# Substitutions in an antibody Fv against a gamma-glutamylcyclotransferase AIG2-like protein

An arginine stood out at the modelled binding site, just beyond a glycine-containing loop and close to a lysine. It belonged to the target, a gamma-glutamylcyclotransferase AIG2-like domain-containing protein from Dehalococcoidales. Structures and binding outcomes alike were in silico predictions, not measurements.

Target sequence: MLYFAYGQTLSRKQMKEICPDAAPKQSAALANYKLVFLGYSRKWHGALASIKPSRGDRAKGGLYEISESGLRKLDAHEEFPANSERIKVNVHDDDGNMLEAFTHTRRRSDDEGKPSAEYLAVIQQAYHEWGLI

Starting antibody Fv: VH: QVQLVQSGAEVKKPGASVKVSCKAFGYNFKFSDIHWVRQAPGQGLEWVGWIDTYDGFTNYAQKFQGRVTMTRDTSISTAYMELSRLRSDDTAVYYCARKGLLLPGLDIWGQGTMVTVSS VL: DIQMTQSPSSVSASVGDRVTIACRASESISNELNWYQQRPGKAPQLLIYAADSLQSGVPSRFSGSGSGTDFTLTINSLQPEDFATYYCQQSYDGSLTFGGGTKLEIK

A model of the two together, with the target as the first chain:
């Protein structure tokens, strides 16, 4: 099954620690969503990446191939169902193919906040590795 | 150095069209959004719309829907804005600007292109 | 569309003064407000993003505050180079809207 990563899990190093059997595939985009930062993480000392519906926006990320066991590890990492939601989304790859994937979002009731510089650096490097910047 | 360089000033008659170019340097053009913002003489900033340079998806301000077309050529890292059926109140400086993926705001702006519509 | 209202439309102040510029959104935009500085004859430049975060290279005398509908830009110890027009802009949805601008004139 496919998993759409856009935050910490987009980092191949971070994803390997969380879900070792995840296989990176290709970059993708989710139409009418935008990247936001919600809640607070004691590990990262700031808000965590999430996405929200936003007409006319795009959320950029990458696809991994994962197993059902991998999805359960990602559920645990994202604190699903207590602090996150797991949803199915339709993303477009570089060739314009529409692909169905799982992803996680933080609960919309979490306050918007500021990500830490360390957390942003991890995501920025991951975006570079996937050709997203 | 990251920058956006726009085409030169244009003088047009009412009813004509204008196409302004915006060439990107120093970053991966394909994965940043390009926004177009105009400013009539002595007036404030007015958002025209944006294009996803990756797949060409566009979102236009309602005021310009049906008159504006935004395109890009990824092979030369260039975005374009075409405005048709020009009228005198379209006289403005037209800016292109980049929105980065991680942080909000338009962080890099072109120098502007003056478009004058006069009979 | 989300409407952005700036006040005042212009202000005259002296070097060393503290200046405050207000921006109000027609509906809650959380912290998704950006501030731009436009010097005469130049393109706008991003000054503050996400209500209160300074863009790289922006002097610390600039600060932003607010959330929801009411936002402020503050310039402490005004300098001669701060003569410019300032714009707020919401990035909450896919339709970016700017405030009407505030022209800052140095006495």

Residues were numbered sequentially along each chain, without an antibody numbering scheme. The arginine, target R58, faced the binder's CDR-H2. The leucines of CDR-H3 lay against a target helix bearing L120, I123, Q124 and Y127, while light-chain acidic residues met target K34, K52 and K114. Each step began from the best design so far.

1. Heavy-chain D to H at position 52 was combined with light-chain S to K at position 53, giving a large predicted loss in affinity. Heavy-chain D52 had formed salt bridges with target R58 and K60, and light-chain S53 had hydrogen-bonded to target K114. The variant could not be placed reliably, so its contacts were unknown. Removing a negative charge from one basic patch and adding a positive charge beside another could each have hurt. The starting design was kept.

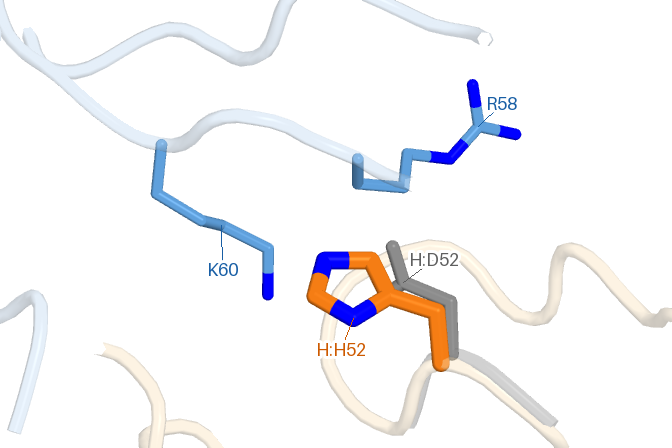
Heavy-chain D to H at position 52, laid onto the earlier pose, with the old side chain in gray, the new one in orange and target R58 and K60 in blue. Each close-up shows one of several predicted models, with close polar atoms joined by dashes; the text goes by what most predictions agree on, which may be fewer bonds.

2. Heavy-chain F to E at position 57 and L to I at position 102 appeared to impair predicted binding. F57 had rested on target G56 and R58, and L102 on target I123, Q124 and Y127. No dependable model of the new complex emerged. Glutamate might have paired with the arginine but lacked the ring's broad surface, and isoleucine, which branches nearer the backbone, may have fitted the helix less well. Both were dropped.

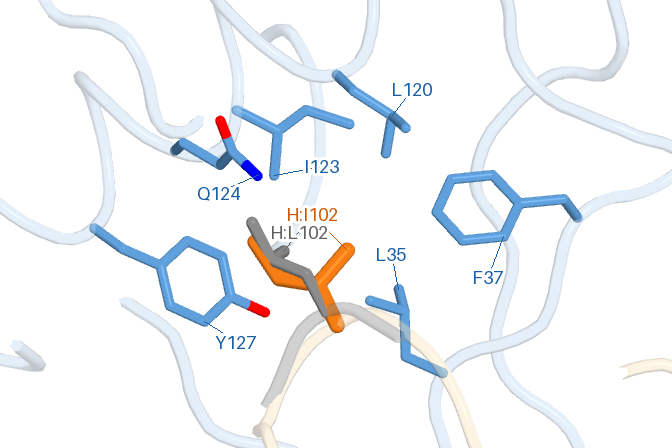
Heavy-chain L to I at position 102, with target L120, I123, Q124 and Y127.

3. With light-chain G to K at position 94, the binder was predicted to underperform the best design so far by a wide margin. G94 had made a backbone-to-backbone hydrogen bond with target R55, and the variant's position on the target was uncertain. Glycine allows close approach and unusual backbone angles, so a long side chain probably crowded or distorted this meeting of loops. The glycine stayed.

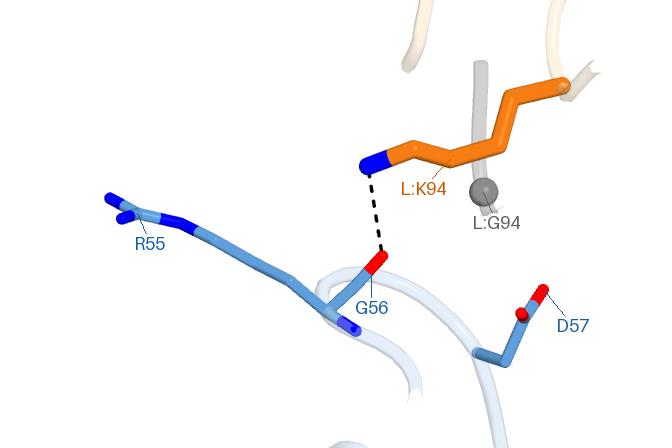
Light-chain G to K at position 94, with target R55, G56 and D57.

4. Light-chain N to E at position 31, E to L at position 32 and D to G at position 52 produced a large computed loss in affinity. E32 had formed salt bridges with target K34 and K52, D52 had paired with target K114, and N31 had only grazed target E112 and G113. The new contacts could not be established. Likely costs were the lost partners for the lysines and a new acid near target E112. None of the three was kept.

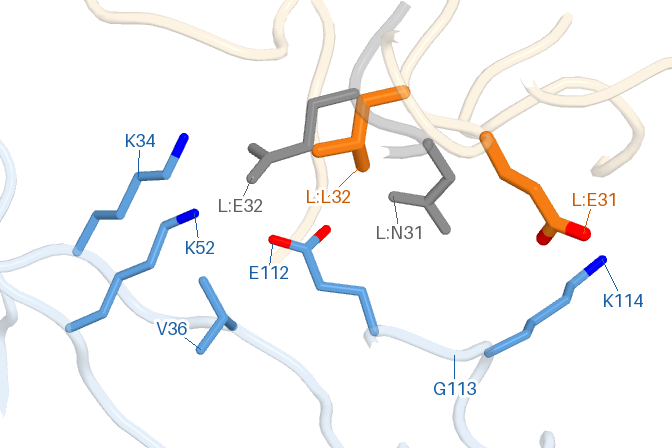
Light-chain E to L at position 32 and N to E at position 31, with target K34, K52, E112 and K114.

5. Heavy-chain Y to R at position 54 appeared to improve binding in the model. The tyrosine had lain against target D94, hydrogen-bonding to both its side chain and its backbone. Arginine kept the packing and replaced those bonds with a salt bridge. An opposite charge seemed to suit this aspartate better than a neutral hydroxyl, even though light-chain S30 lost its hydrogen bond to target E112. This variant became the best design so far.

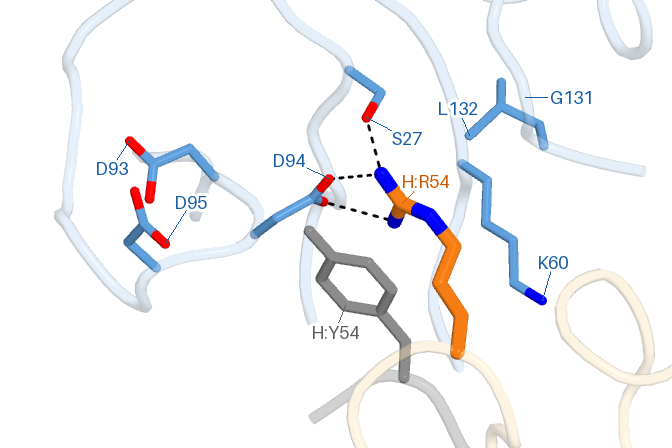
Heavy-chain Y to R at position 54, with target K60, D93, D94 and D95.

6. With heavy-chain R to Q at position 54 and L to I at position 103, the binder was expected to underperform the best design so far. Glutamine hydrogen-bonded to target D94 and the backbone of target D93, but could not form the salt bridge. I103 lost the leucine's contact with target L120. Elsewhere, heavy-chain K99 gained a salt bridge with target D57, and heavy-chain N59 left target G56. The lost charge, the lost helix contact or both could have explained the decline, and the pair was discarded.

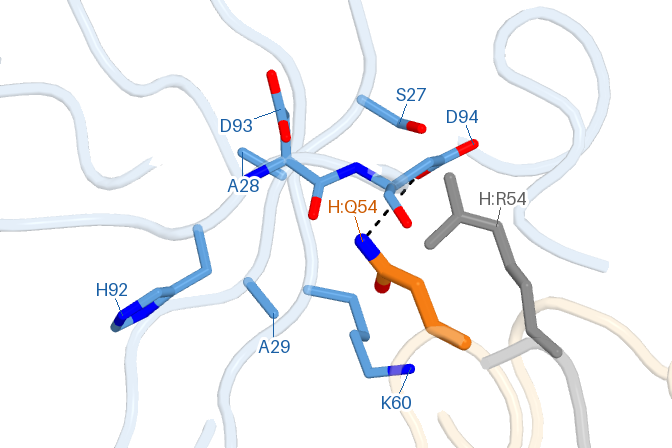
Heavy-chain R to Q at position 54, with target K60, H92, D93 and D94.

7. Heavy-chain F to H at position 31 and N to G at position 59, with light-chain G to Q at position 94, gave a large loss in predicted affinity. F31 had covered target G131, L132 and I133. Histidine packed against L132 alone, although it gained hydrogen bonds to target K60 and G131. G59 no longer reached target G56, and heavy-chain W50 lost its hydrogen bond to that residue. Light-chain Q94 touched G56 but gave up the backbone bond to target R55. This echoed step 3, though the blame could not be divided, and all three were rejected.

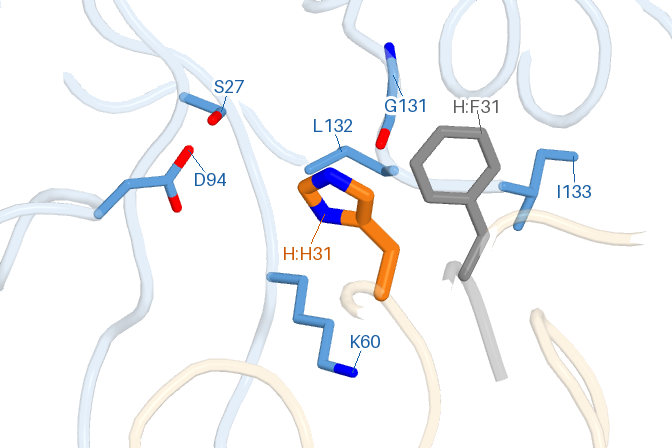
Heavy-chain F to H at position 31, with target K60, G131, L132 and I133.

8. Heavy-chain R to Y at position 54, with light-chain S to T at position 30 and D to P at position 93, appeared to weaken modelled binding. The restored tyrosine exchanged the salt bridge with target D94 for a hydrogen bond. Light-chain T30 hydrogen-bonded to target E112, while P93 only brushed the target loop around R55. Given step 5, the reversal at position 54 was the likeliest cause. The variant was set aside.

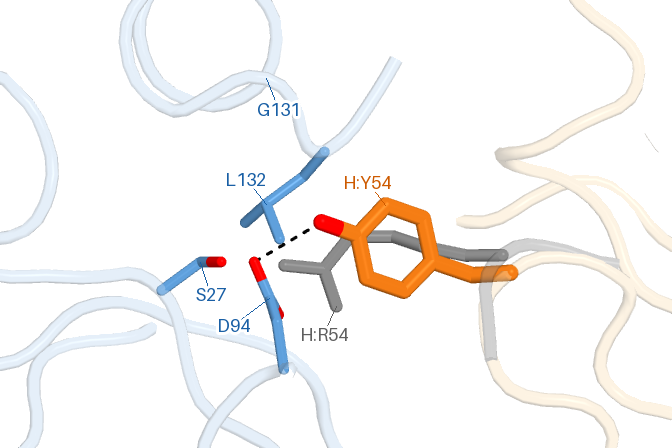
Heavy-chain R to Y at position 54, with target S27, D94, G131 and L132.

9. With heavy-chain D to P at position 33, and light-chain E to T at position 32 and S to M at position 91, the binder was predicted to fall far below the best design so far. Proline removed a salt bridge with target K60, and threonine removed those with target K34 and K52. M91 retained the serine's backbone hydrogen bond to target K34. New hydrogen bonds appeared elsewhere, but apparently could not make up for the lost charge pairs. Nothing was carried forward.

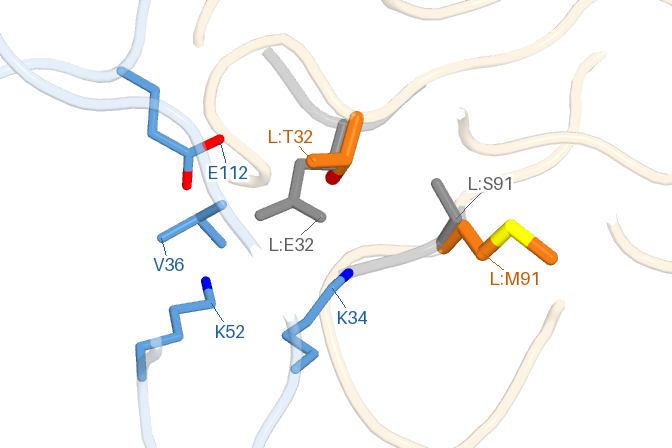
Light-chain E to T at position 32 and S to M at position 91, with target K34, V36, K52 and E112.

10. Light-chain E to H at position 32 gave essentially no change in predicted affinity. Glutamate had paired with target K34 and K52 but had also sat near the like-charged target E112. Histidine packed against and hydrogen-bonded to both K34 and E112. Light-chain S30 regained its bond to E112, while heavy-chain L103 lost contact with target L120. The new bonds and the relief of repulsion plausibly balanced the losses. E32 was retained.

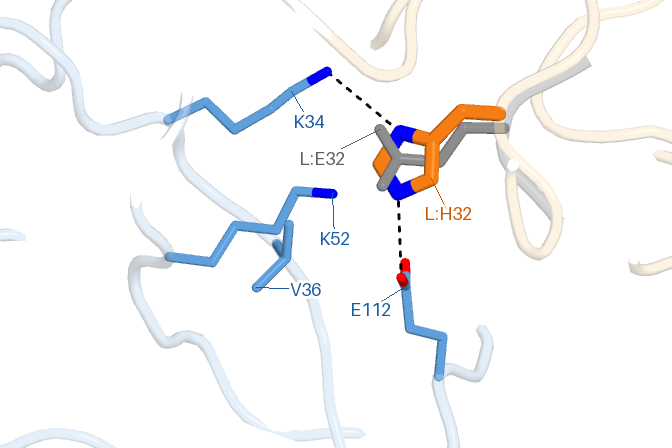
Light-chain E to H at position 32, with target K34, V36, K52 and E112.

11. Heavy-chain R to Y at position 54 and F to K at position 57, with light-chain D to T at position 93, appeared to impair computed binding severely. R54 had paired with target D94 and F57 had lain on target R58, whereas light-chain D93 had made only glancing contact. The variant had no trustworthy placement. Beyond undoing step 5, it presumably set a repelling lysine beside the target arginine. The best design so far was unchanged.

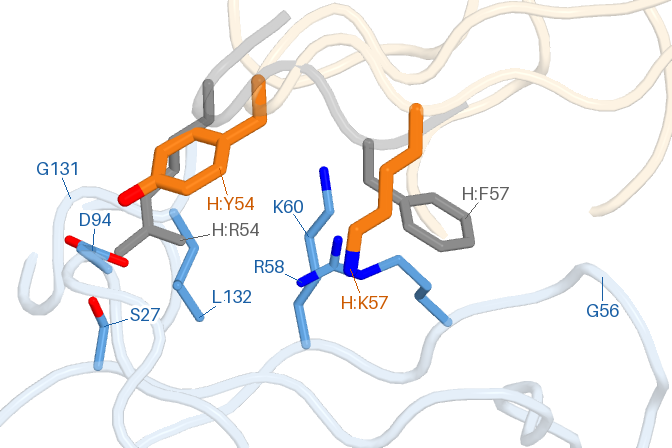
Heavy-chain R to Y at position 54 and F to K at position 57, with target G56, R58, K60 and D94.

12. With heavy-chain D to E at position 52 and L to K at position 102, the binder greatly underperformed the best design so far in the prediction. D52 had bridged target R58 and K60, and L102 had nestled among target L120, I123, Q124 and Y127. The new complex was too uncertain to interpret. Glutamate kept the charge but may have been too long, and lysine would have brought a charge onto a largely hydrophobic surface. Neither was adopted.

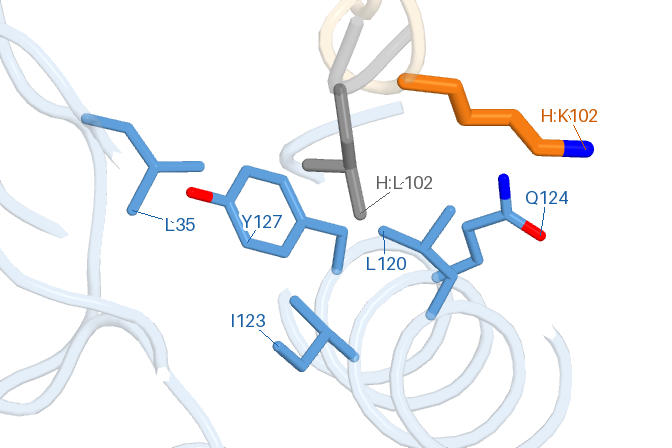
Heavy-chain L to K at position 102, laid onto the earlier pose, with target L120, I123, Q124 and Y127.

13. Heavy-chain N to Y at position 59 and light-chain S to D at position 91 yielded a predicted gain in affinity. Where asparagine had touched only target G56, the larger tyrosine also reached target R55. D91 kept the backbone hydrogen bond to target K34 and added a salt bridge with it. Light-chain S30 and Y92 also gained hydrogen bonds, to target E112 and S54 respectively. Each substitution extended an existing contact, so either could have helped, and both were carried forward.

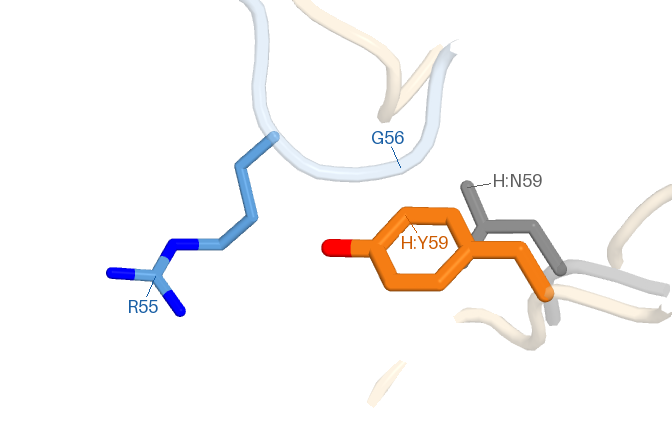
Heavy-chain N to Y at position 59, with target R55 and G56.

14. Heavy-chain K to R at position 99, with light-chain D to N at position 93 and S to P at position 95, appeared to improve predicted binding. R99 formed a salt bridge with target D57, which the lysine had scarcely reached. N93 turned a marginal contact into packing on target R55 and a hydrogen bond to its backbone. P95 only skimmed R55, but may have stiffened CDR-L3. Light-chain G94 gained a further hydrogen bond to R55, while heavy-chain Y59 lost its contact there. The three were kept together, with their separate contributions unknown.

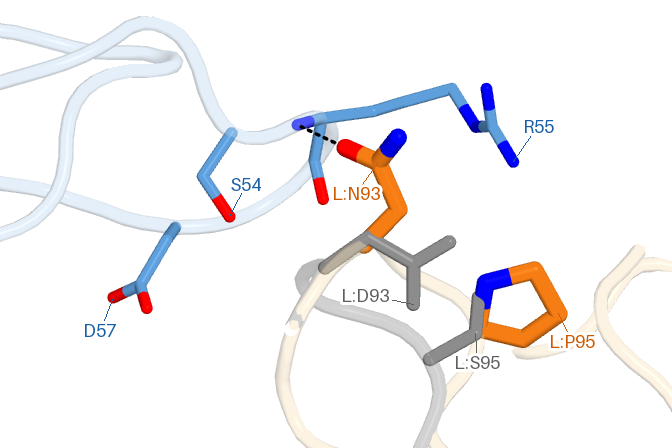
Light-chain D to N at position 93 and S to P at position 95, with target S54, R55 and D57.

The design from step 14 was the best overall and was predicted to bind far better than the start, with a confidently modelled interface. It carried heavy-chain R54, Y59 and R99 and light-chain D91, N93 and P95.

Final design: VH: QVQLVQSGAEVKKPGASVKVSCKAFGYNFKFSDIHWVRQAPGQGLEWVGWIDTRDGFTYYAQKFQGRVTMTRDTSISTAYMELSRLRSDDTAVYYCARRGLLLPGLDIWGQGTMVTVSS VL: DIQMTQSPSSVSASVGDRVTIACRASESISNELNWYQQRPGKAPQLLIYAADSLQSGVPSRFSGSGSGTDFTLTINSLQPEDFATYYCQQDYNGPLTFGGGTKLEIK

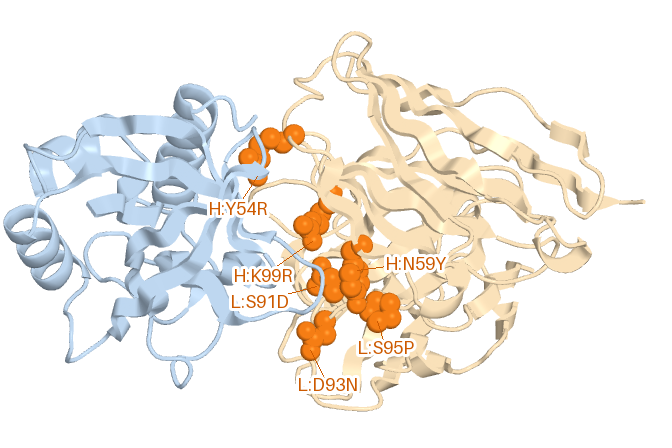
The final complex, with the target in pale blue, the binder in pale orange and the side chains that differ from the start as orange spheres.

The predictions favored a binder that matched this target's charges patch by patch. Acidic residues at heavy-chain positions 33, 52 and 55 served the target's R58 and K60 patch, and those at light-chain positions 32, 52 and 91 served target K34, K52 and K114. Histidine was a tolerated alternative at light-chain position 32. Arginines at heavy-chain positions 54 and 99 answered target D94 and D57, though only the gain at position 54 was shown in isolation.

The favored packing came from heavy-chain leucines 101 to 103 on the target helix, and from heavy-chain aromatic residues at position 31, near target L132, and at positions 50, 57 and 59, around target G56 to R58. Against target R55, the preferred light-chain residues were asparagine, glycine and proline at positions 93 to 95.

The predictions disfavored a long side chain at light-chain position 94 and a return to tyrosine at heavy-chain position 54. On the weaker evidence of combined substitutions, they also argued against removing acidic partners without compensating contacts, placing lysine beside basic or hydrophobic target residues, and assuming that leucine to isoleucine or aspartate to glutamate would be harmless.